# Designing a minibinder against a 4Fe-4S domain protein

The target is a 4Fe-4S single cluster domain-containing protein from Succinimonas amylolytica, or possibly one domain of it. Its site consists of a strand near the C-terminus and the surrounding surface.

Target sequence: MTNEPLFNVAHIKLRTAVEGPFARCCIWFQGCLLKCPGCINPELQPLSPSHLCSLSRLTGIIADTRDKFNIEGVTFSGGEPLLQQNLWLLCREIRALGLGIIIFTGFTPEKIPQKIREHADLVLAGPYIAARHDDSRFLLGSQNKQIIEFSDRYHDQLSYFEMAAHDIMEEVCLGEAEIFFNGN

Starting binder, 64 residues: MSYEEEKAAAIQRLISLVAAYFRYAHKSEKLREELRRQIREAKKELRERFGVKTRFFFRPRFRL

This is the structural model for those sequences.
Amino acid sequence: MTNEPLFNVAHIKLRTAVEGPFARCCIWFQGCLLKCPGCINPELQPLSPSHLCSLSRLTGIIADTRDKFNIEGVTFSGGEPLLQQNLWLLCREIRALGLGIIIFTGFTPEKIPQKIREHADLVLAGPYIAARHDDSRFLLGSQNKQIIEFSDRYHDQLSYFEMAAHDIMEEVCLGEAEIFFNGN
Amino acid sequence: MSYEEEKAAAIQRLISLVAAYFRYAHKSEKLREELRRQIREAKKELRERFGVKTRFFFRPRFRL
């Protein structure tokens, strides 16, 4: 317990409709080595700790969320989820809860670790390339990005990523001193 | 306008600029950079005039 893996978490949204099919819990991890020109999310690039969460704490939050909000799965986003060294352990715990796993990564498919391939359901992989902007697919951004199924869990849900199925899709959470945007 | 009305208008402007960014920014580098500039200014106004911090949690797909 005291020596559990830690995860650098920037934000958790307990229930969202705009980070993959069904209702999902979305976790944005802190840190990204891809220093994209024009990145709208510069706050997620620093590797310094934001909120360090243990495996058991994250698993507990996800389990409580499943019980309270009937989420179907968890989406990993943020800076770069694949920088979290022990992410596959969190994936394993989430699947043990009966939940699906979708990962958005700037890594190319060949760079996806084998343990991620074994424990995740769907990965949207590849860097955003502005010259190849994609107007037809929701949440993908550019034509080079690939949807990769590691299980059949979301096979019937791939139309979720077609832009024609949606209008502009974002959620805005209005707090007293903070405003949070997600989606797109 | 009252303080609260001005705050709401500033929030709505930021929401509109973000929507415009995702709808139009791919069409030209010039338009993309101008929208990014206006978003930065709108975030600054919310922070400096209204004490509102704004956080974006969009996909890495925003690497331009």
């Amino acid at each position: 317990m005291t020596n559990e893996p830690l995860f650098n978490v920037a934000h958790i949204k307990l229930r969202t409709a705009v980070e993959g099919p069904f209702a999902r819990c979305c976790i944005w991890f802190q840190g990204c080595l891809l220093k994209c020109p024009g990145c709208i999310n510069p706050e997620l690039q620093p590797l310094s700790p934001s909120h360090l969460c243990s495996l058991s704490r994250l698993t507990g939050i996800i389990a409580d969320t499943r019980d309270k909000f009937n989420i179907e799965g968890v989406t990993f986003s943020g800076g770069e989820p694949l920088l979290q060294q022990n992410l596959w352990l969190l994936c394993r715990e989430i699947r043990a809860l009966g939940l699906g796993i979708i990962i958005f990564t700037g890594f190319t498919p060949e760079k996806i670790p084998q343990k991620i391939r074994e424990h995740a359901d769907l990965v949207l992989a590849g860097p955003y390339i502005a010259a190849r902007h994609d107007d037809s697919r929701f949440l993908l951004g550019s034509q080079n990005k690939q949807i990769i199924e590691f299980s059949d869990r979301y096979h019937d849900q791939l139309s979720y990523f077609e832009m024609a199925a949606h209008d502009i899709m974002e959620e805005v959470c209005l707090g007293e001193a903070e405003i949070f945007f997600n989606g797109n | 306008m009252s303080y609260e009305e001005e705050k709401a208008a500033a929030i709505q402007r930021l929401i509109s600029l973000v929507a415009a960014y995702f709808r139009y920014a791919h069409k030209s580098e010039k338009l993309r950079e101008e929208l990014r500039r206006q978003i930065r200014e709108a975030k600054k106004e919310l922070r400096e005039r209204f004490g509102v911090k704004t956080r974006f949690f969009f996909r890495p797909r925003f690497r331009l």

The binder's strand, residues 53 to 57, pairs with the target's backbone from A177 to F181. Its first helix lies over target I179 and F181, and its tail reaches nearby loops.

Every structure and binding effect here is predicted by computation, not measured. Each round makes swaps in the baseline, the best binder up to that point.

## Round 1: V18M+I39V

With V18M+I39V, the binder is predicted to rank below the baseline. Binder position 18 only grazes target E170 with either side chain, while shortening I39 removes its faint contact with target I40. Binder R36 also loses target G38, and binder F56 loses I40. The shorter side chain may loosen this edge, but the swaps cannot be judged separately. Both are dropped.

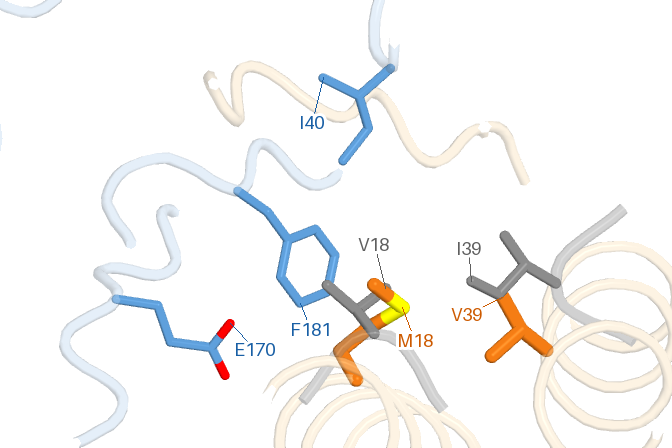
V18M+I39V beside target I40, E170 and F181, with old side chains gray, new ones orange and target residues blue. Throughout, dashed lines are the polar contacts of just the one model drawn; the discussion ignores those that don't recur across predictions.

## Round 2: A19K+F57M

With A19K+F57M in place, the modelled binder roughly matches the baseline. Binder K19 reaches target E170, and M57 keeps the phenylalanine's contacts with target H11, W28, L44 and F180. A long, flexible, nonpolar side chain seems able to stand in for the ring, although K19 could mask a cost. The baseline stays.

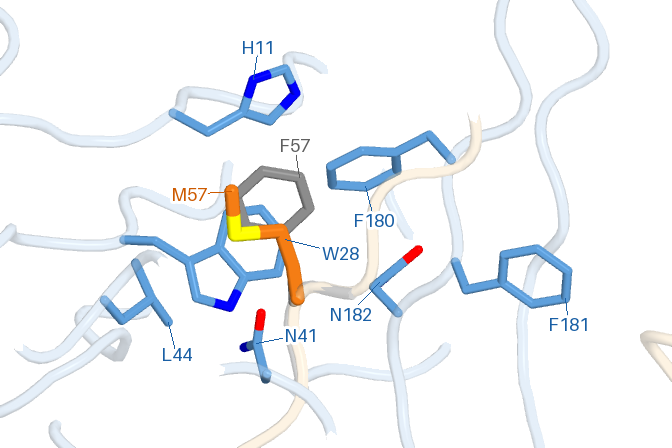
F57M among target H11, W28, L44 and F180.

## Round 3: F62V

What F62V does, basically, is leave predicted binding about as it was. The binder's phenylalanine rests against target N184, whereas the valine meets target L34. This tail position apparently needs neither a ring nor one particular partner. The swap is not kept.

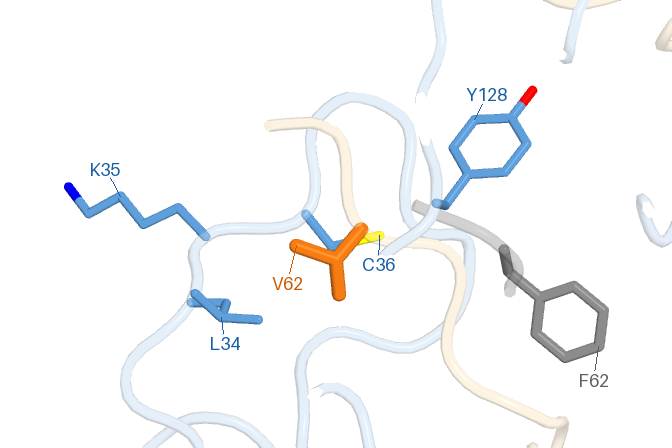
F62V near target L34, K35 and C36, with the old binder laid onto the new pose.

## Round 4: R59M+P60E+L64F

The binder with R59M+P60E+L64F probably underperforms the baseline in predicted binding. In the binder's tail, R59 forms a salt bridge with target E19 and a hydrogen bond with target S77, and uncharged methionine makes neither. Binder E60 adds only glancing contacts, F64 loses the leucine's backbone bond to target P37, and the binder shifts position. Any of these could contribute, and none of the swaps is kept.

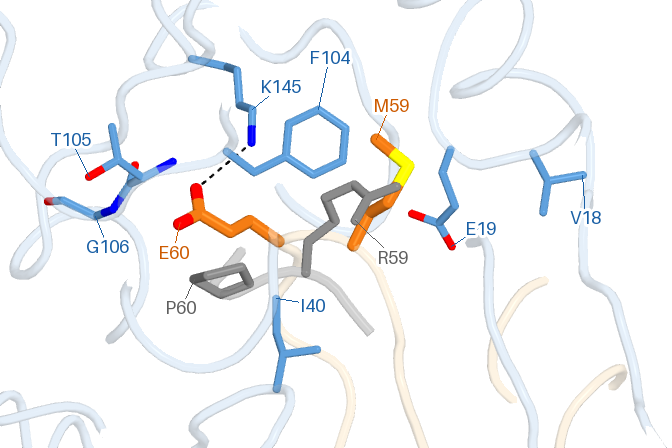
R59M+P60E near target E19, I40 and F104.

## Round 5: I15K+H26Y

It would seem that I15K+H26Y leaves predicted affinity far lower. The new binder cannot be placed reliably, so only the old contacts offer clues. In the first helix, binder I15 covers target F181, a nonpolar spot likely to resent a charge. Binder H26 hydrogen-bonds to target D135, which a longer tyrosine may not reproduce. Both swaps are dropped.

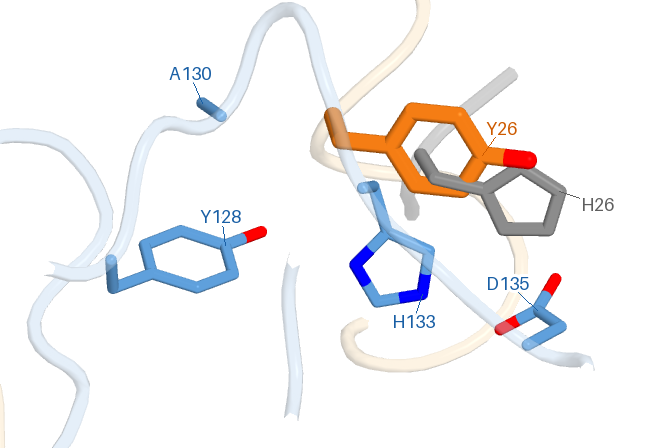
H26Y near target H133 and D135.

## Round 6: T54V+R55H

With T54V+R55H, the binder is predicted to rank far above the baseline. Both swaps lie in the binder's strand. Valine replaces threonine's hydroxyl with a methyl, and its contact moves from target I179 to F181. Binder H55 keeps the backbone pairing and the contact with target F180, and adds a hydrogen bond to target E178. Binder V18 now reaches F181 too.

A tighter nonpolar cluster and a new polar bond plausibly share the credit. This becomes the baseline.

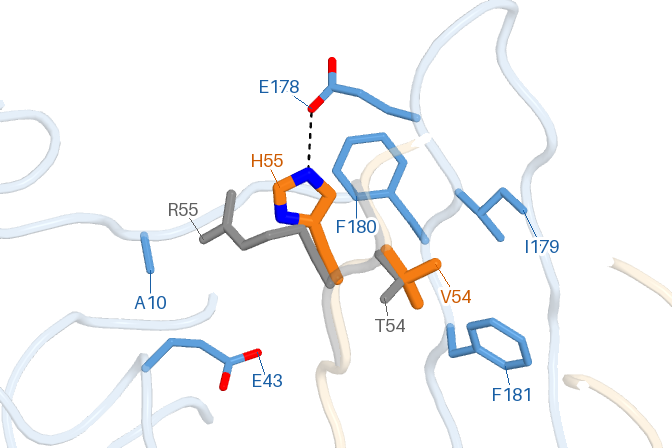
T54V+R55H along target E178, I179, F180 and F181.

## Round 7: F57Q

With F57Q in place, the binder underperforms the baseline by a wide predicted margin. The glutamine still touches target H11 and W28 and pairs with the F181 backbone, but loses target L44 and F180. As the only swap, it shows that this side chain matters: a polar amide is presumably a poor filling for a largely nonpolar pocket. Binder F57 stays.

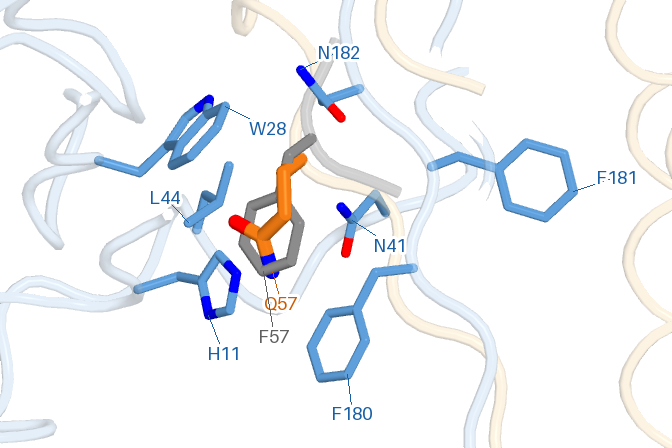
F57Q among target H11, W28, L44 and F180.

## Round 8: H26R+V54T

What H26R+V54T does is reduce predicted binding. Binder R26 trades the histidine's contact with target H133 for a salt bridge with target D135. Restoring threonine moves binder position 54 from target F181 back to I179. The result fits a preference for valine there, though the arginine may also cost something. Neither swap is kept.

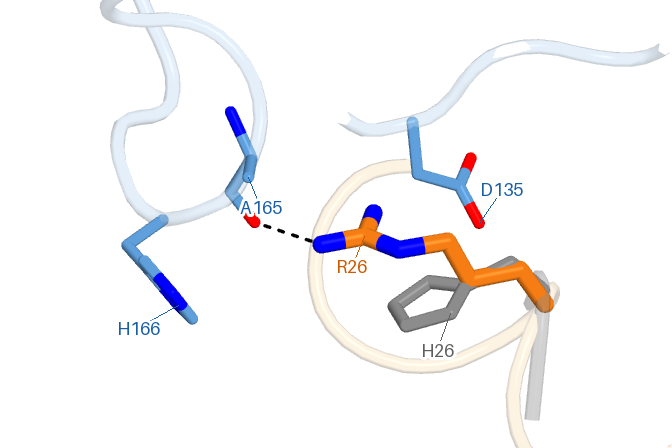
H26R near target D135, A165 and H166, with the old binder laid onto the new pose.

## Round 9: F58L

The binder with F58L is expected to bind less well than the baseline. Just beyond the binder's strand, the ring spans target I40, F181, N182 and N184. Leucine gains target G183 but loses N184 and a backbone hydrogen bond to target N41. The smaller side chain seems to cover this surface less well, and the baseline stays.

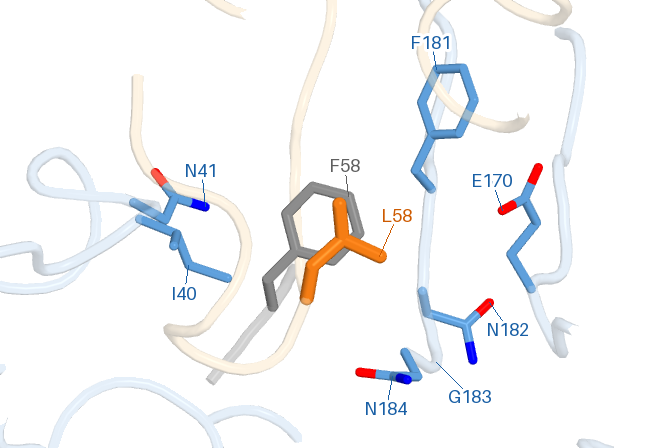
F58L between target I40, N41 and the F181 to N184 stretch.

## Round 10: F22M

It would seem that F22M leaves predicted affinity higher. In the first helix, binder F22 presses against target I40 and N184, which methionine only brushes. Meanwhile, binder H26, F58 and R59 gain contacts with target D135, G183 and N184, respectively. Its own contacts do not explain the gain, but a flexible side chain may let its neighbours settle. F22M joins the baseline.

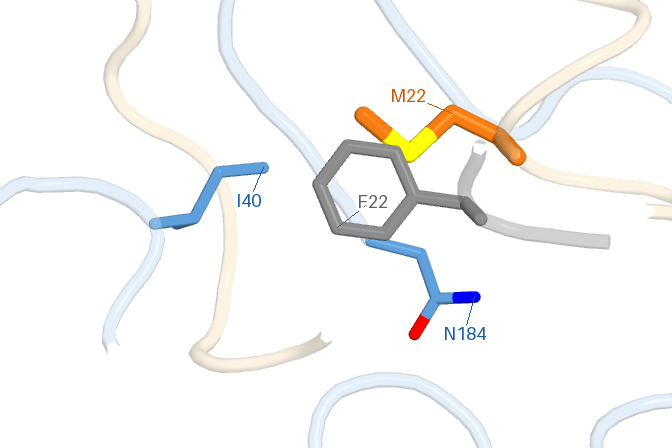
F22M beside target I40 and N184.

## Round 11: H55K+R59Y+P60H

With H55K+R59Y+P60H, the binder likely ranks below the baseline in predicted binding. Binder K55 replaces the hydrogen bond to target E178 with a salt bridge. Binder Y59 still bonds to target S77 but cannot pair a charge with target E19, and H60 loses the proline's contact with target Y128. Losing the E19 bridge echoes round 4, although binder P60 changes both times too. All three swaps are dropped.

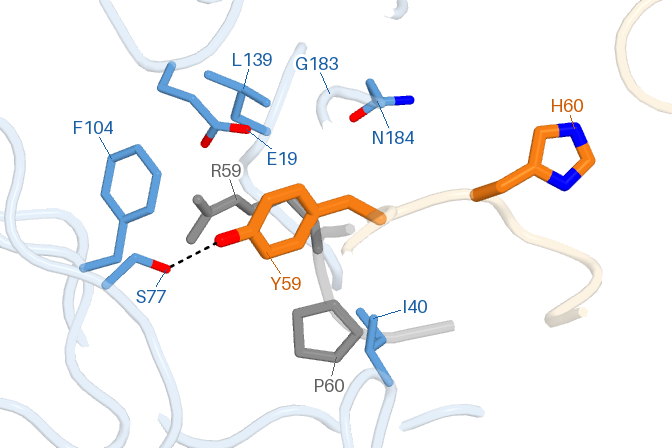
R59Y+P60H near target E19, S77, F104 and L139.

## Round 12: I11L+F56L

With I11L+F56L in place, the modelled binder falls far short of the baseline. It has no dependable placement on the target. In the baseline, binder I11 rests on target I179 and binder F56 on target F181. Both replacements are nonpolar, so shape or size may be the problem, either at the interface or within the binder's fold. Neither is kept.

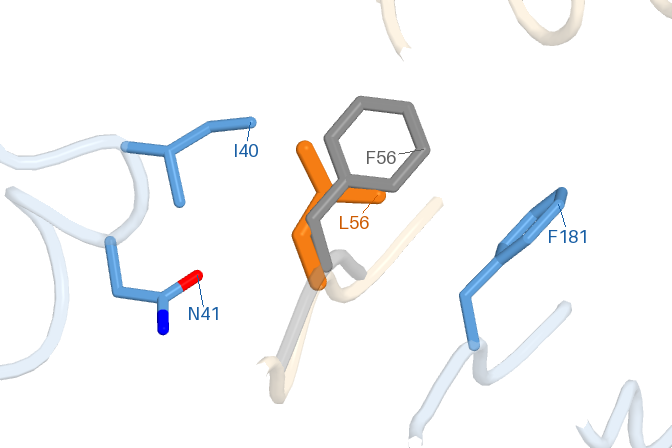
F56L beside target I40, N41 and F181.

## Round 13: K53R+F58L+F62Y

What K53R+F58L+F62Y does, basically, is boost predicted binding. Binder R53 keeps its backbone pairing and adds a salt bridge with target E178. Binder L58 holds target F181 to G183 but gives up I40, N41, E170 and N184, while Y62 has no lasting target contact. Binder F57 gains a backbone bond to G183, extending the pairing.

Since F58L alone lowers predicted binding in round 9, either its companions outweigh it or the changed surroundings, now including binder M22, suit it better. The new salt bridge is a plausible, untested explanation. All three swaps enter the baseline.

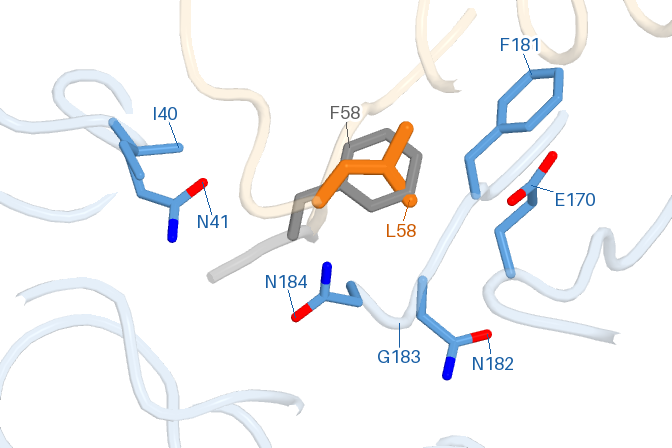
F58L beside target I40, F181, N182 and G183.

## Round 14: K7E+F57L+L58I

The binder with K7E+F57L+L58I underperforms the baseline in the prediction. Binder L57 loses target H11 and F180 and the backbone bond to G183, and I58 also loses G183. In the first helix, binder E7 gives up the lysine's faint contact with target E176, which it may repel. Leucine plausibly lacks the reach of phenylalanine or methionine at 57, but the blame cannot be divided. The baseline stays.

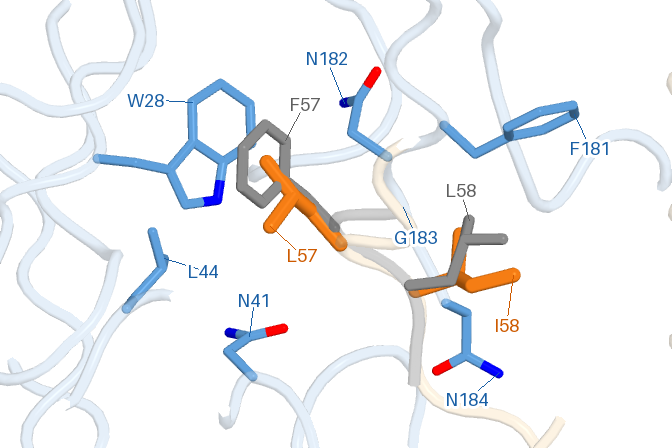
F57L+L58I near target W28, L44 and F181 to N184.

## Round 15: V52Q+F57A+R61K

It would seem that V52Q+F57A+R61K leaves predicted affinity much lower. Binder A57 loses target H11, L44 and N182. Binder Q52 gains a hydrogen bond to the target's E176 backbone but leaves E178 and I179, and K61 lacks the arginine's salt bridge with target D135. The binder also shifts. An underfilled pocket at 57 fits earlier rounds, though the other losses may matter. These swaps are dropped.

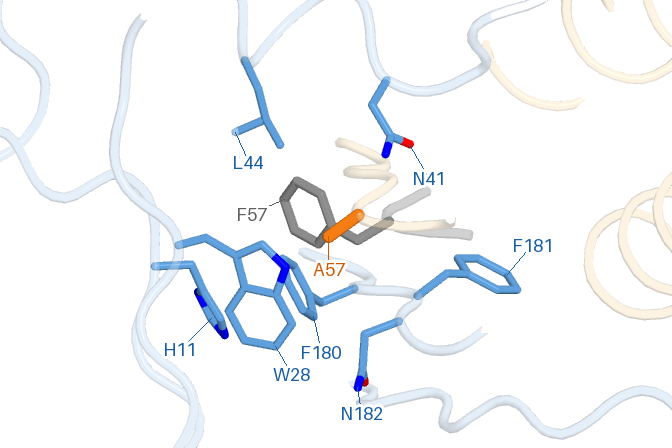
F57A among target H11, W28, L44 and F180.

## What this target wants from a binder

The best design comes from round 13. It carries F22M+K53R+T54V+R55H+F58L+F62Y and is predicted to bind far better than the start, with a confidently modelled interface.

Final binder: MSYEEEKAAAIQRLISLVAAYMRYAHKSEKLREELRRQIREAKKELRERFGVRVHFFLRPRYRL

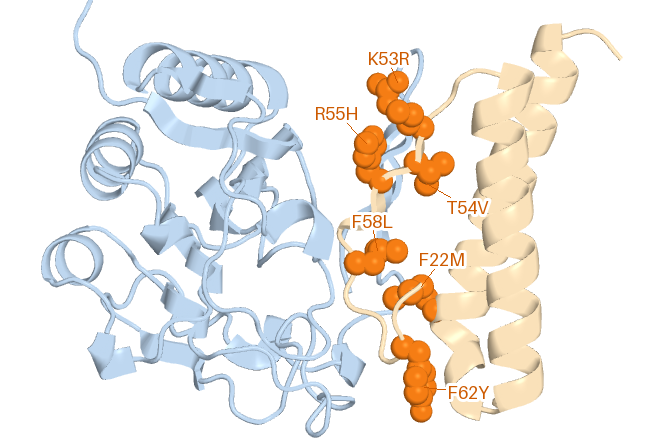
The final complex, with the target pale blue, the binder pale orange and side chains that differ from the start as orange spheres.

The predictions favor a binder strand paired along target A177 to G183, with nonpolar side chains around target I179 and F181. Binder I11, L14, I15, V18, V52, V54, F56 and L58 supply that cover. The clearest requirement is a large nonpolar residue at binder position 57, against target H11, W28, L44 and F180: phenylalanine suits it, and methionine appears tolerated.

Around this core, the favored design meets the target's acids with polar partners: binder R53 and H55 at E178, R59 at E19, and R61 at D135. None of these is tested alone. Methionine is preferred to phenylalanine at binder position 22, position 62 seems permissive, and leucine at 58 appears only in an improved design when other swaps accompany it.

The predictions argue against polar or short side chains at binder position 57. More tentatively, they discourage a charge at 15, reshaping I11 and F56 together, and replacing R59 and P60. A new salt bridge is no guarantee of better predicted binding when other contacts are lost along with it.